The target was a GLPGLI family protein from Flavobacterium.

Target sequence: MKIKCFLFLLMLASINQSYSQTLKSILTETPLKGIGDETELSKKAAKPMTFSYVYSANKSIQNLISIEKSSIDTIYIEKYGNKYETTSTVNRSSSITYFKNFDLKKYKVLFTRNEKDTNVKEILPSFNWKLIDESKTINGYTCKKATTRNTAFNSNQSIVAWYTEDIFINDGPMHYNGLPGFIIQIEIDDNSILTFDKLVFNKENTAIEEPNNSAPELSFSDYLRQGTK

Starting nanobody, numbered sequentially along the chain: EVQLVESGGGLVQPGGSLTLSCAASGFIFIVLYSAWYRQAPGKKRELVAGIDNDGVLYYDDSVKGRFTISRDNAKNSVYLQMNSLRAEDTAVYYCARLELYPFGGRRLVWGQGTLVTVSS

This is the structural model for those sequences.
Amino acid sequence: MKIKCFLFLLMLASINQSYSQTLKSILTETPLKGIGDETELSKKAAKPMTFSYVYSANKSIQNLISIEKSSIDTIYIEKYGNKYETTSTVNRSSSITYFKNFDLKKYKVLFTRNEKDTNVKEILPSFNWKLIDESKTINGYTCKKATTRNTAFNSNQSIVAWYTEDIFINDGPMHYNGLPGFIIQIEIDDNSILTFDKLVFNKENTAIEEPNNSAPELSFSDYLRQGTK
Amino acid sequence: EVQLVESGGGLVQPGGSLTLSCAASGFIFIVLYSAWYRQAPGKKRELVAGIDNDGVLYYDDSVKGRFTISRDNAKNSVYLQMNSLRAEDTAVYYCARLELYPFGGRRLVWGQGTLVTVSS
């Protein structure tokens, strides 16, 4: 009786902090199977990618933390007593930012490659989620299963989502949203899985400014037309 | 709509050299690696050489010391210098690129291939 009442009070306190505060987390994208062949190159290039995540005041932002920051790479290969130089020029920094404003139903994707910025703005996509009577525990959260087909942004993917009703934030990875709770995990086809971990709830609100870069703000269709010119 | 176009294939005598080029056009996303694959008649497509986003080079053992991969990101191009060619190097050579598509995740893009024939 007393132990159960104590655990119930702790759960209520955690819920109260989630409603009025900031959620910070780490989102990890992990390949479920090899991308391409099973060589050491493909395995290394398929290593997990991580994003920072912040939600506050009906906005969220997701920033790529780890992939690439090489400048100009000079690689020396020695054979037959000679030193051969090959130059690998890689983007000085690569970044991806996903931004959602749920009040305005606004979605933005910003990315930089080879010092060229791209800025795409759209109405936040909506999904026809099929709720499935199946549960499992992910990172300490009881999650329910839902499925949909992602057709946004010229995609055609089967999606499995695992969402928790214990977190009253109707958000998820990338553009995914609209389940009655927080999407702890998505599976994209049978190719990759994106999972939130290390969820931290803070009492203070964090201002999330709409991100911008040097590129003009384009719709997705205008972005596609720019690439075909 | 990234397109990869290979060029530089052809007929060459054993011991000869060829340079393959792969030019990318269309949307340019975050490149995780670039690679050359080959497929001989009746065989599986196999990795020949690759370069990842850290600049680390990969070579199949059968081509080490003879082939050199390089890239020029300003020209969105990847090259394969092939020296000391042998009959067993005869294959269709494919350029491939692993990209991170910000709107849908990682994807592997293939060129159409260029034929290399090594014959005496």
């Amino acid at each position: 009786m007393k132990i159960k009442c104590f655990l119930f009070l702790l759960m209520l306190a955690s819920i109260n902090q989630s409603y009025s505060q900031t959620l910070k987390s780490i989102l990890t994208e992990t390949p479920l199977k090899g991308i391409g062949d099973e060589t050491e190159l493909s395995k290394k290039a398929a290593k997990p990618m991580t994003f920072s995540y912040v939600y506050s005041a009906n906005k969220s932002i997701q920033n790529l933390i780890s992939i690439e920051k090489s400048s100009i790479d000079t690689i020396y290969i020695e054979k037959y007593g000679n030193k051969y130089e090959t130059t690998s020029t890689v983007n000085r920094s690569s970044s991806i930012t996903y931004f959602k404003n749920f009040d305005l139903k606004k979605y933005k994707v910003l990315f930089t490659r080879n010092e060229k910025d791209t800025n795409v703005k759209e109405i936040l996509p909506s999904f026809n989620w099929k709720l499935i009577d199946e549960s499992k525990t992910i990172n300490g959260y009881t999650c329910k299963k839902a499925t949909t087909r992602n057709t946004a942004f010229n995609s055609n993917q089967s999606i499995v989502a695992w969402y928790t009703e214990d977190i009253f934030i109707n958000d998820g990875p990338m553009h995914y949203n609209g389940l009655p709770g927080f999407i702890i995990q998505i599976e994209i086809d049978d190719n990759s899985i994106l999972t939130f971990d290390k969820l931290v709830f803070n009492k203070e609100n964090t201002a999330i400014e709409e991100p911008n870069n040097s590129a003009p703000e384009l719709s997705f269709s205008d972005y596609l037309r720019q690439g075909t010119k | 709509e990234v397109q990869l176009v290979e060029s530089g294939g052809g007929l060459v005598q054993p011991g000869g050299s060829l340079t393959l080029s792969c030019a990318a056009s269309g949307f340019i996303f975050i490149v995780l690696y670039s690679a050359w694959y080959r497929q001989a008649p009746g065989k599986k497509r196999e990795l020949v050489a690759g370069i990842d986003n850290d600049g680390v080079l990969y070579y199949d053992d059968s081509v080490k010391g003879r082939f050199t991969i390089s890239r020029d990101n300003a020209k969105n191009s990847v090259y394969l210098q092939m020296n000391s060619l042998r009959a067993e190097d005869t294959a269709v050579y494919y350029c491939a690129r692993l990209e991170l598509y910000p709107f849908g995740g990682r994807r592997l893009v293939w060129g159409q291939g260029t034929l290399v024939t090594v014959s005496s």

All structures and binding outcomes described here were computed, not measured.

The first trial combined I30R, Y33V and R106Y. In the binder's CDR1, Ile30 lay against target Ser94 and Ile96, and Tyr33 against target Leu41 and Ala45. In CDR3, Arg106 formed a salt bridge with target Glu29. The mutations were expected to leave the complex about as strong, so the starting design remained the baseline. Arg30 paired with target Glu68, Val33 touched target Ile35 and Leu41, and Tyr106 covered target Pro31 and Met49. Gains and losses may have balanced in the shifted pose.

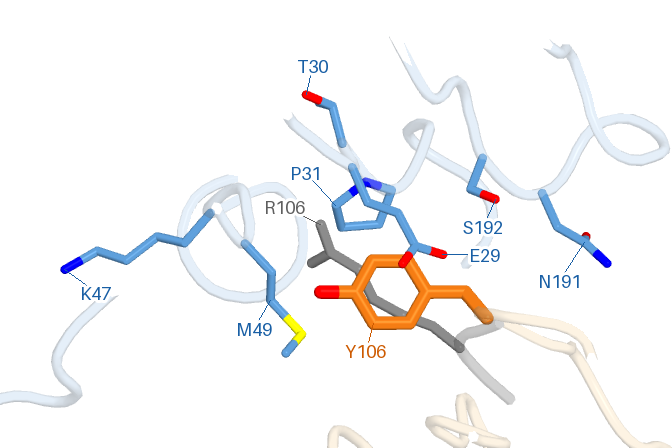
R106Y, with the old side chain gray, the new one orange, and target residues including Glu29, Pro31 and Met49 blue. Throughout, dashed lines are the polar contacts of just the one model drawn; the description keeps to bonds found in a majority of the models.

The second trial paired Y33L with R106Y, replacing the same tyrosine and arginine. For this binder, the pair was predicted to help binding, and both entered the baseline. Leu33 kept the contacts with target Leu41 and Ala45, while Tyr106 packed against target Pro31 and Ile35 and hydrogen-bonded to the target backbone. Leucine may have fitted the nonpolar helical patch better than tyrosine or valine.

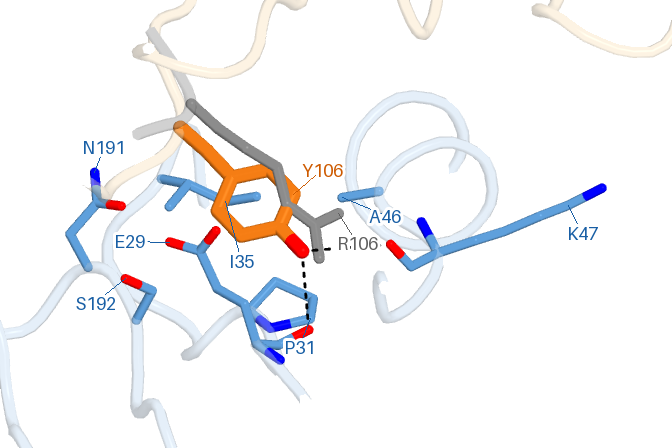
R106Y beside target Glu29, Pro31, Ile35 and Lys47.

Next came L33F, V56D and F103T. Leu33 rested on target Leu41 and Ala45, Val56 in CDR2 had no stable partner, and Phe103 in CDR3 sat among target residues including Tyr107, Phe153 and Phe220. The variant was modelled to bind better and became the baseline. Phe33 additionally reached target Ser42, Asp56 formed a salt bridge with target Lys44, and Thr103 hydrogen-bonded to target Asn150. Both fuller packing and new polar pairings could have contributed.

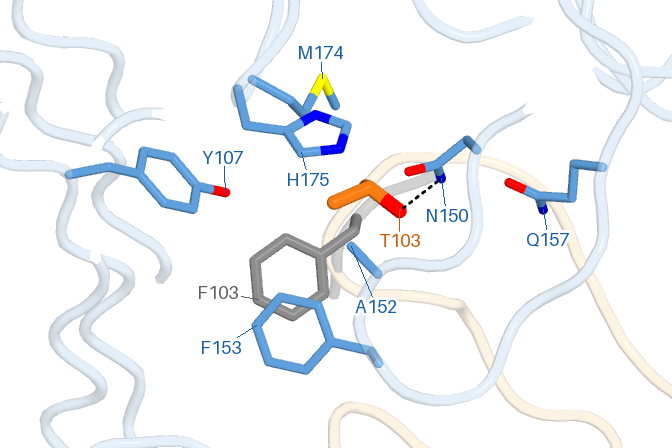
F103T among target Asn150, Phe153 and His175.

The fourth trial made Y101D and T103F in CDR3, where Tyr101 touched target Ser155 and Thr103 met target Asn150, Phe153 and His175. These mutations were expected to weaken the complex and were dropped. Asp101 found no lasting partner, and Phe103 entered a hydrophobic cluster including target Phe111, Val120 and Phe153, all of which binder Phe27 lost. The larger side chain may have rearranged the interface more than it added to it.

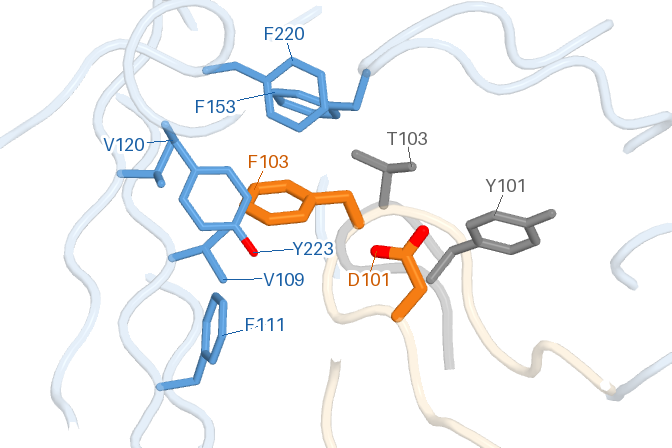
T103F and Y101D near target Phe111, Phe153 and Phe220, with the old binder laid onto the new pose.

The fifth trial introduced V31W, L98M and T103L. Binder Val31 and Leu98 only grazed target Arg113 and Ile35, respectively, while Thr103 held its hydrogen bond to target Asn150. The set was predicted to hinder binding, and the baseline stood. Met98 packed against target Ile35, but Trp31 made no consistent contact. Leu103 touched target Tyr107 and Phe153 in a shifted pose, and the loss of threonine's small, polar side chain was one plausible cost.

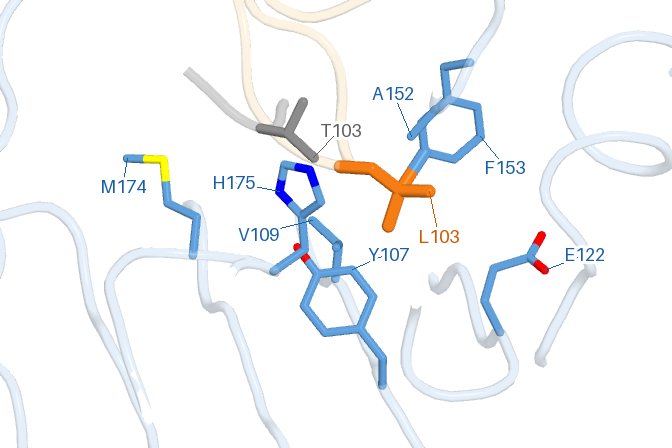
T103L near target Tyr107, Phe153 and His175.

F27L, I30L and D52Y followed. Binder Phe27 contacted the target's aromatic cluster, Ile30 touched target Ile96, and Asp52 in CDR2 paired with target Lys44. This variant was computed to bind far worse and was discarded. Leu27 reached only target Tyr223 and Gly227, Leu30 made glancing contacts, and Tyr52 traded the salt bridge for a backbone hydrogen bond and packing against target Ala45 and Lys47. Lost aromatic packing or added bulk at position 52 may have unsettled the pose.

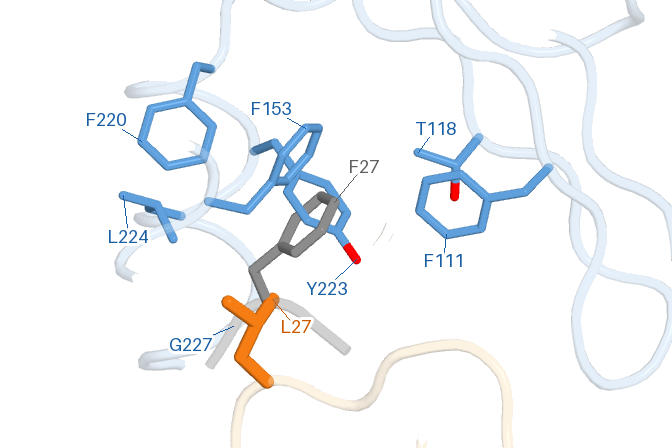
F27L with target Phe111, Phe220, Tyr223 and Gly227.

The seventh trial tested F33Y and G104Q. Binder Phe33 lay on target Leu41, Ser42 and Ala45, and the backbone of Gly104 bonded to target Gln157. The pair was expected to weaken the complex greatly and was not kept. Tyr33 moved to target Ile35 and Ala45, while Gln104 retained its bond and added one to the backbone of target Phe153. A hydroxyl on a nonpolar patch, or the loss of glycine's flexibility, could have been responsible.

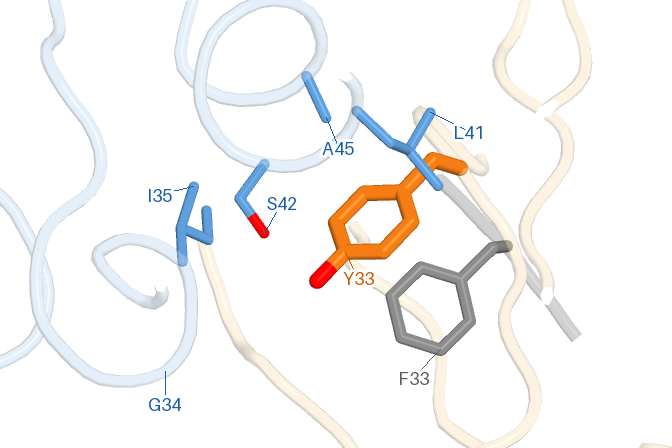
F33Y beside target Ile35, Leu41 and Ala45.

The eighth trial changed CDR3 with R97Q, Y101D and Y106R. Arg97 lay close to the like-charged target Arg113, Tyr101 touched target Ser155, and Tyr106 covered the patch around target Glu29 and Pro31. Together the mutations were predicted to help binding, and all three joined the baseline. The pose shifted, with Gln97 making no regular contact, the Asp101 backbone bonding to target Tyr98, and Arg106 regaining the salt bridge to target Glu29. Better charge matching was a likely explanation, although no mutation was tested alone.

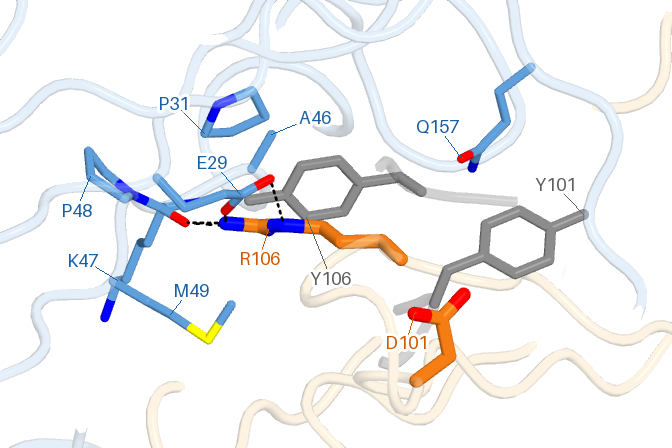
Y106R and Y101D with target Glu29, Pro31, Lys47 and Gln157.

The ninth trial combined F33V, T103F and R106Y. Binder Phe33 now rested on target Ile35 and Ala45, Thr103 on target Phe153 and His175, and Arg106 on target Glu29 and Pro31. The variant was modelled to bind far worse and was set aside. Val33 kept the same partners with a smaller side chain, Phe103 returned to the hydrophobic cluster, and Tyr106 could not form the salt bridge. Thinner packing at 33 and a pose altered by bulk at 103 were possible causes.

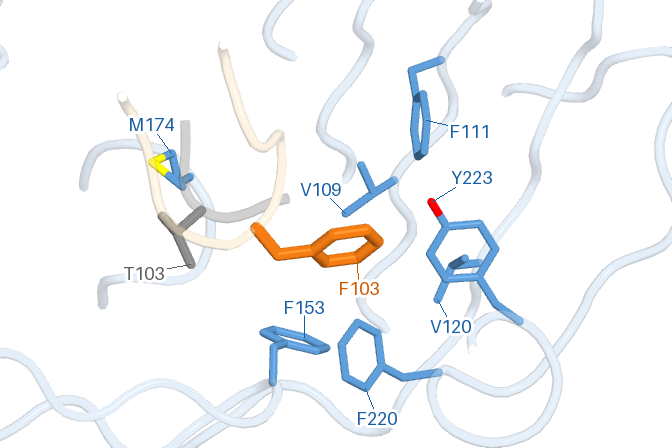
T103F among target Val109, Phe111, Phe153 and Phe220.

In the tenth trial, F33Y and D52E altered the ring lying on target Ile35 and Ala45 and the aspartate now paired with target Lys47. They were expected to weaken the complex severely, so the baseline held. Tyr33 touched target Leu41 and Ala45, and Glu52 lay against target Leu41 and Lys44 without a salt bridge. This second setback with Tyr33 suggested that its hydroxyl was unwelcome, though the longer acid may also have fitted poorly.

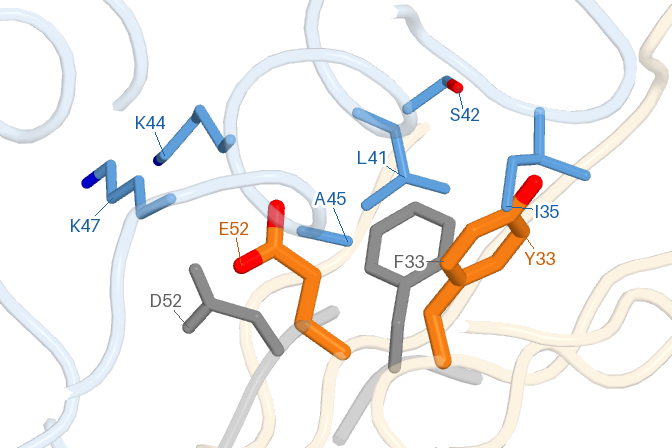
F33Y and D52E near target Leu41, Lys44, Ala45 and Lys47.

The eleventh trial made I30R, F33G and L100Y. Binder Ile30 contacted target Ser94 through Ile96 and Phe111, Phe33 met target Ile35 and Ala45, and Leu100 lay against target Met49 and Ile96. The combination was predicted to hinder binding greatly and was rejected. Arg30 paired with target Glu68 but approached target Arg113, Gly33 made almost no contact, and Tyr100 added a hydrogen bond to target Tyr98. The new polar bonds probably could not repay the lost nonpolar packing.

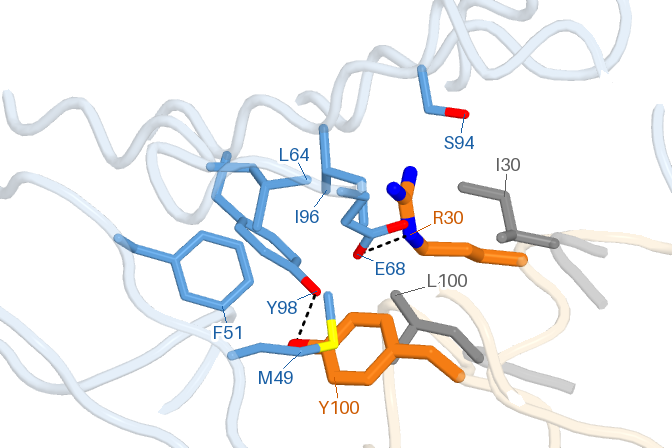
I30R and L100Y with target Met49, Glu68, Ile96 and Tyr98.

L32I and R106W came next. Binder Leu32 touched target Met49, and Arg106 paired with target Glu29. The variant was computed to bind about as well, leaving the baseline unchanged. Ile32 kept its partner, while Trp106 hydrogen-bonded to target Glu29 and spread over target Pro31, Ile35 and Met49. Its broad ring may have compensated for the missing charge.

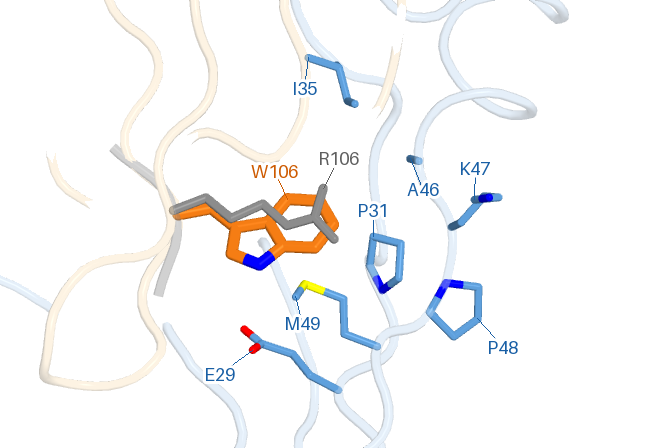
R106W beside target Glu29, Pro31, Ile35 and Met49.

The thirteenth trial introduced F27V, I30L and D52L. Binder Phe27 lay along target Tyr223, Leu224 and Gly227, Ile30 on the target strand around Ile96, and Asp52 beside target Lys47. The mutations were expected to leave the complex about as stable and were not adopted. Val27 kept all three partners, Leu30 stayed on the strand, and Leu52 packed against the lysine. In this pose, neither the ring at 27 nor the charge at 52 seemed essential.

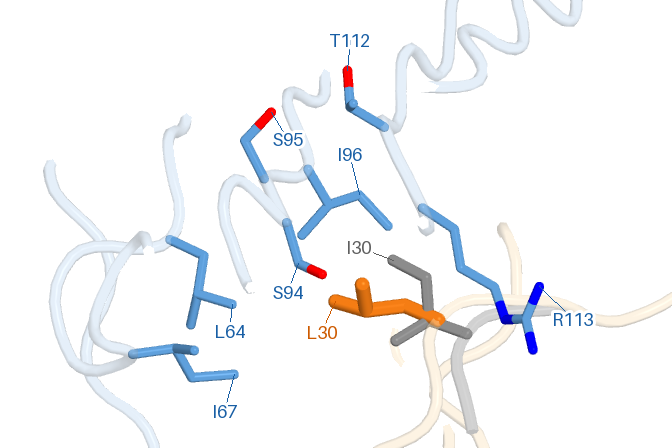
I30L near target Ser94, Ser95 and Ile96.

The fourteenth trial tested F33L, L100H and P102E. Binder Phe33 touched target Ile35 and Ala45, Leu100 met target Met49 and Ile96, and Pro102 lay against target Phe153 and Phe220. For this binder, the set was predicted to hinder binding, and it was dropped. Leu33 kept its partners, His100 exchanged target Ile96 for a hydrogen bond to target Tyr98, and Glu102 lost proline's backbone bond to target Tyr107. Placing polar groups on hydrophobic surfaces was probably costly.

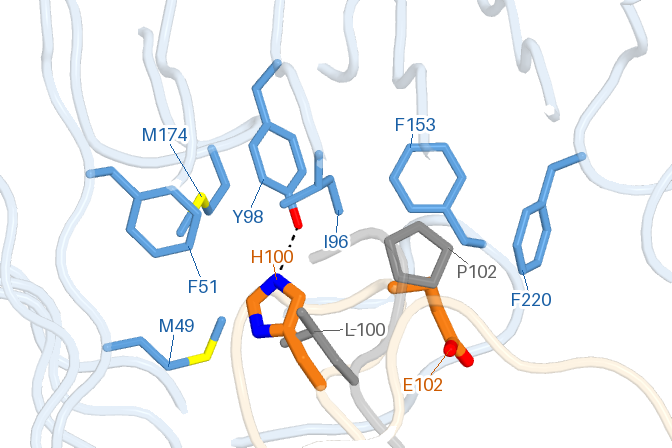
L100H and P102E with target Met49, Tyr98, Phe153 and Phe220.

The fifteenth trial paired F27Q with Y59F. Binder Phe27 rested on the target helix around Tyr223, and Tyr59 in CDR2 only brushed target Leu41. The variant was modelled to bind about the same, and the baseline was retained. Gln27 stayed on the helix and hydrogen-bonded to the backbone of target Tyr223, perhaps offsetting the loss of the ring, while Phe59 remained peripheral.

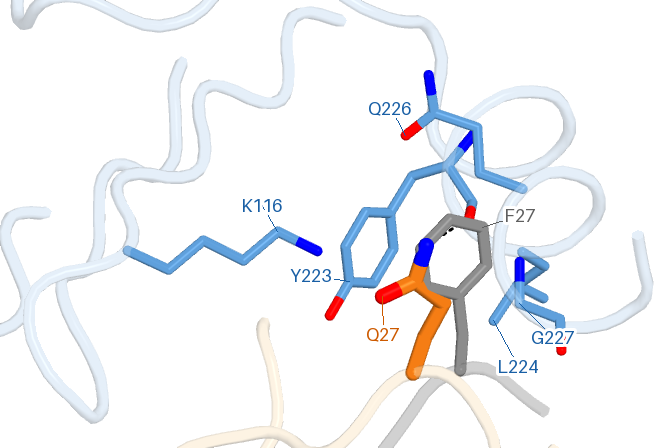
F27Q beside target Tyr223, Leu224, Gln226 and Gly227.

The best design was therefore that of the eighth trial, which was predicted to bind far better than the start and had a confidently modelled interface. Its net mutations were Y33F, V56D, R97Q, Y101D and F103T.

Final sequence: EVQLVESGGGLVQPGGSLTLSCAASGFIFIVLFSAWYRQAPGKKRELVAGIDNDGDLYYDDSVKGRFTISRDNAKNSVYLQMNSLRAEDTAVYYCAQLELDPTGGRRLVWGQGTLVTVSS

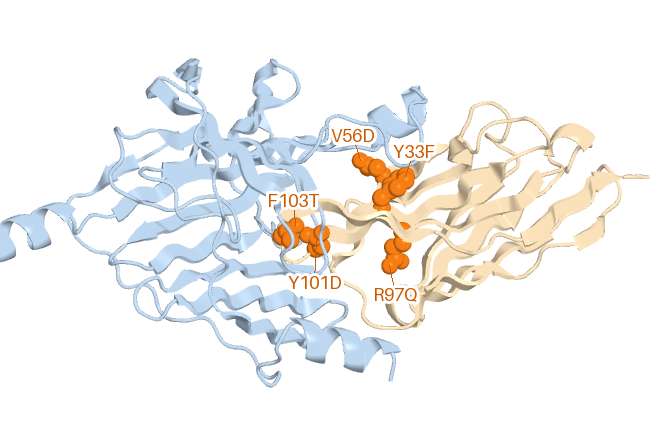
The final complex, with the target pale blue, the binder pale orange, and side chains that differ from the start as orange spheres.

The predictions favored a binder that covered the target's nonpolar patches: Phe33 on target Ile35 and Ala45, Ile30 and Leu100 around target Ile96, and Phe29 and Pro102 against the target's aromatic cluster. They also favored a small, polar threonine at binder position 103, a neutral residue at 97, and CDR2 aspartates facing target Lys47. Binder position 106 accepted either arginine or a large aromatic residue beside target Glu29, and position 27 tolerated valine or glutamine in the final pose.

Designs fared worse when binder Phe33 became tyrosine or something smaller, when 103 became large and hydrophobic, when 52 became tyrosine or glutamate, or when 100 and 102 gained polar groups. Because mutations were always tested in combination, each of these preferences remained an inference.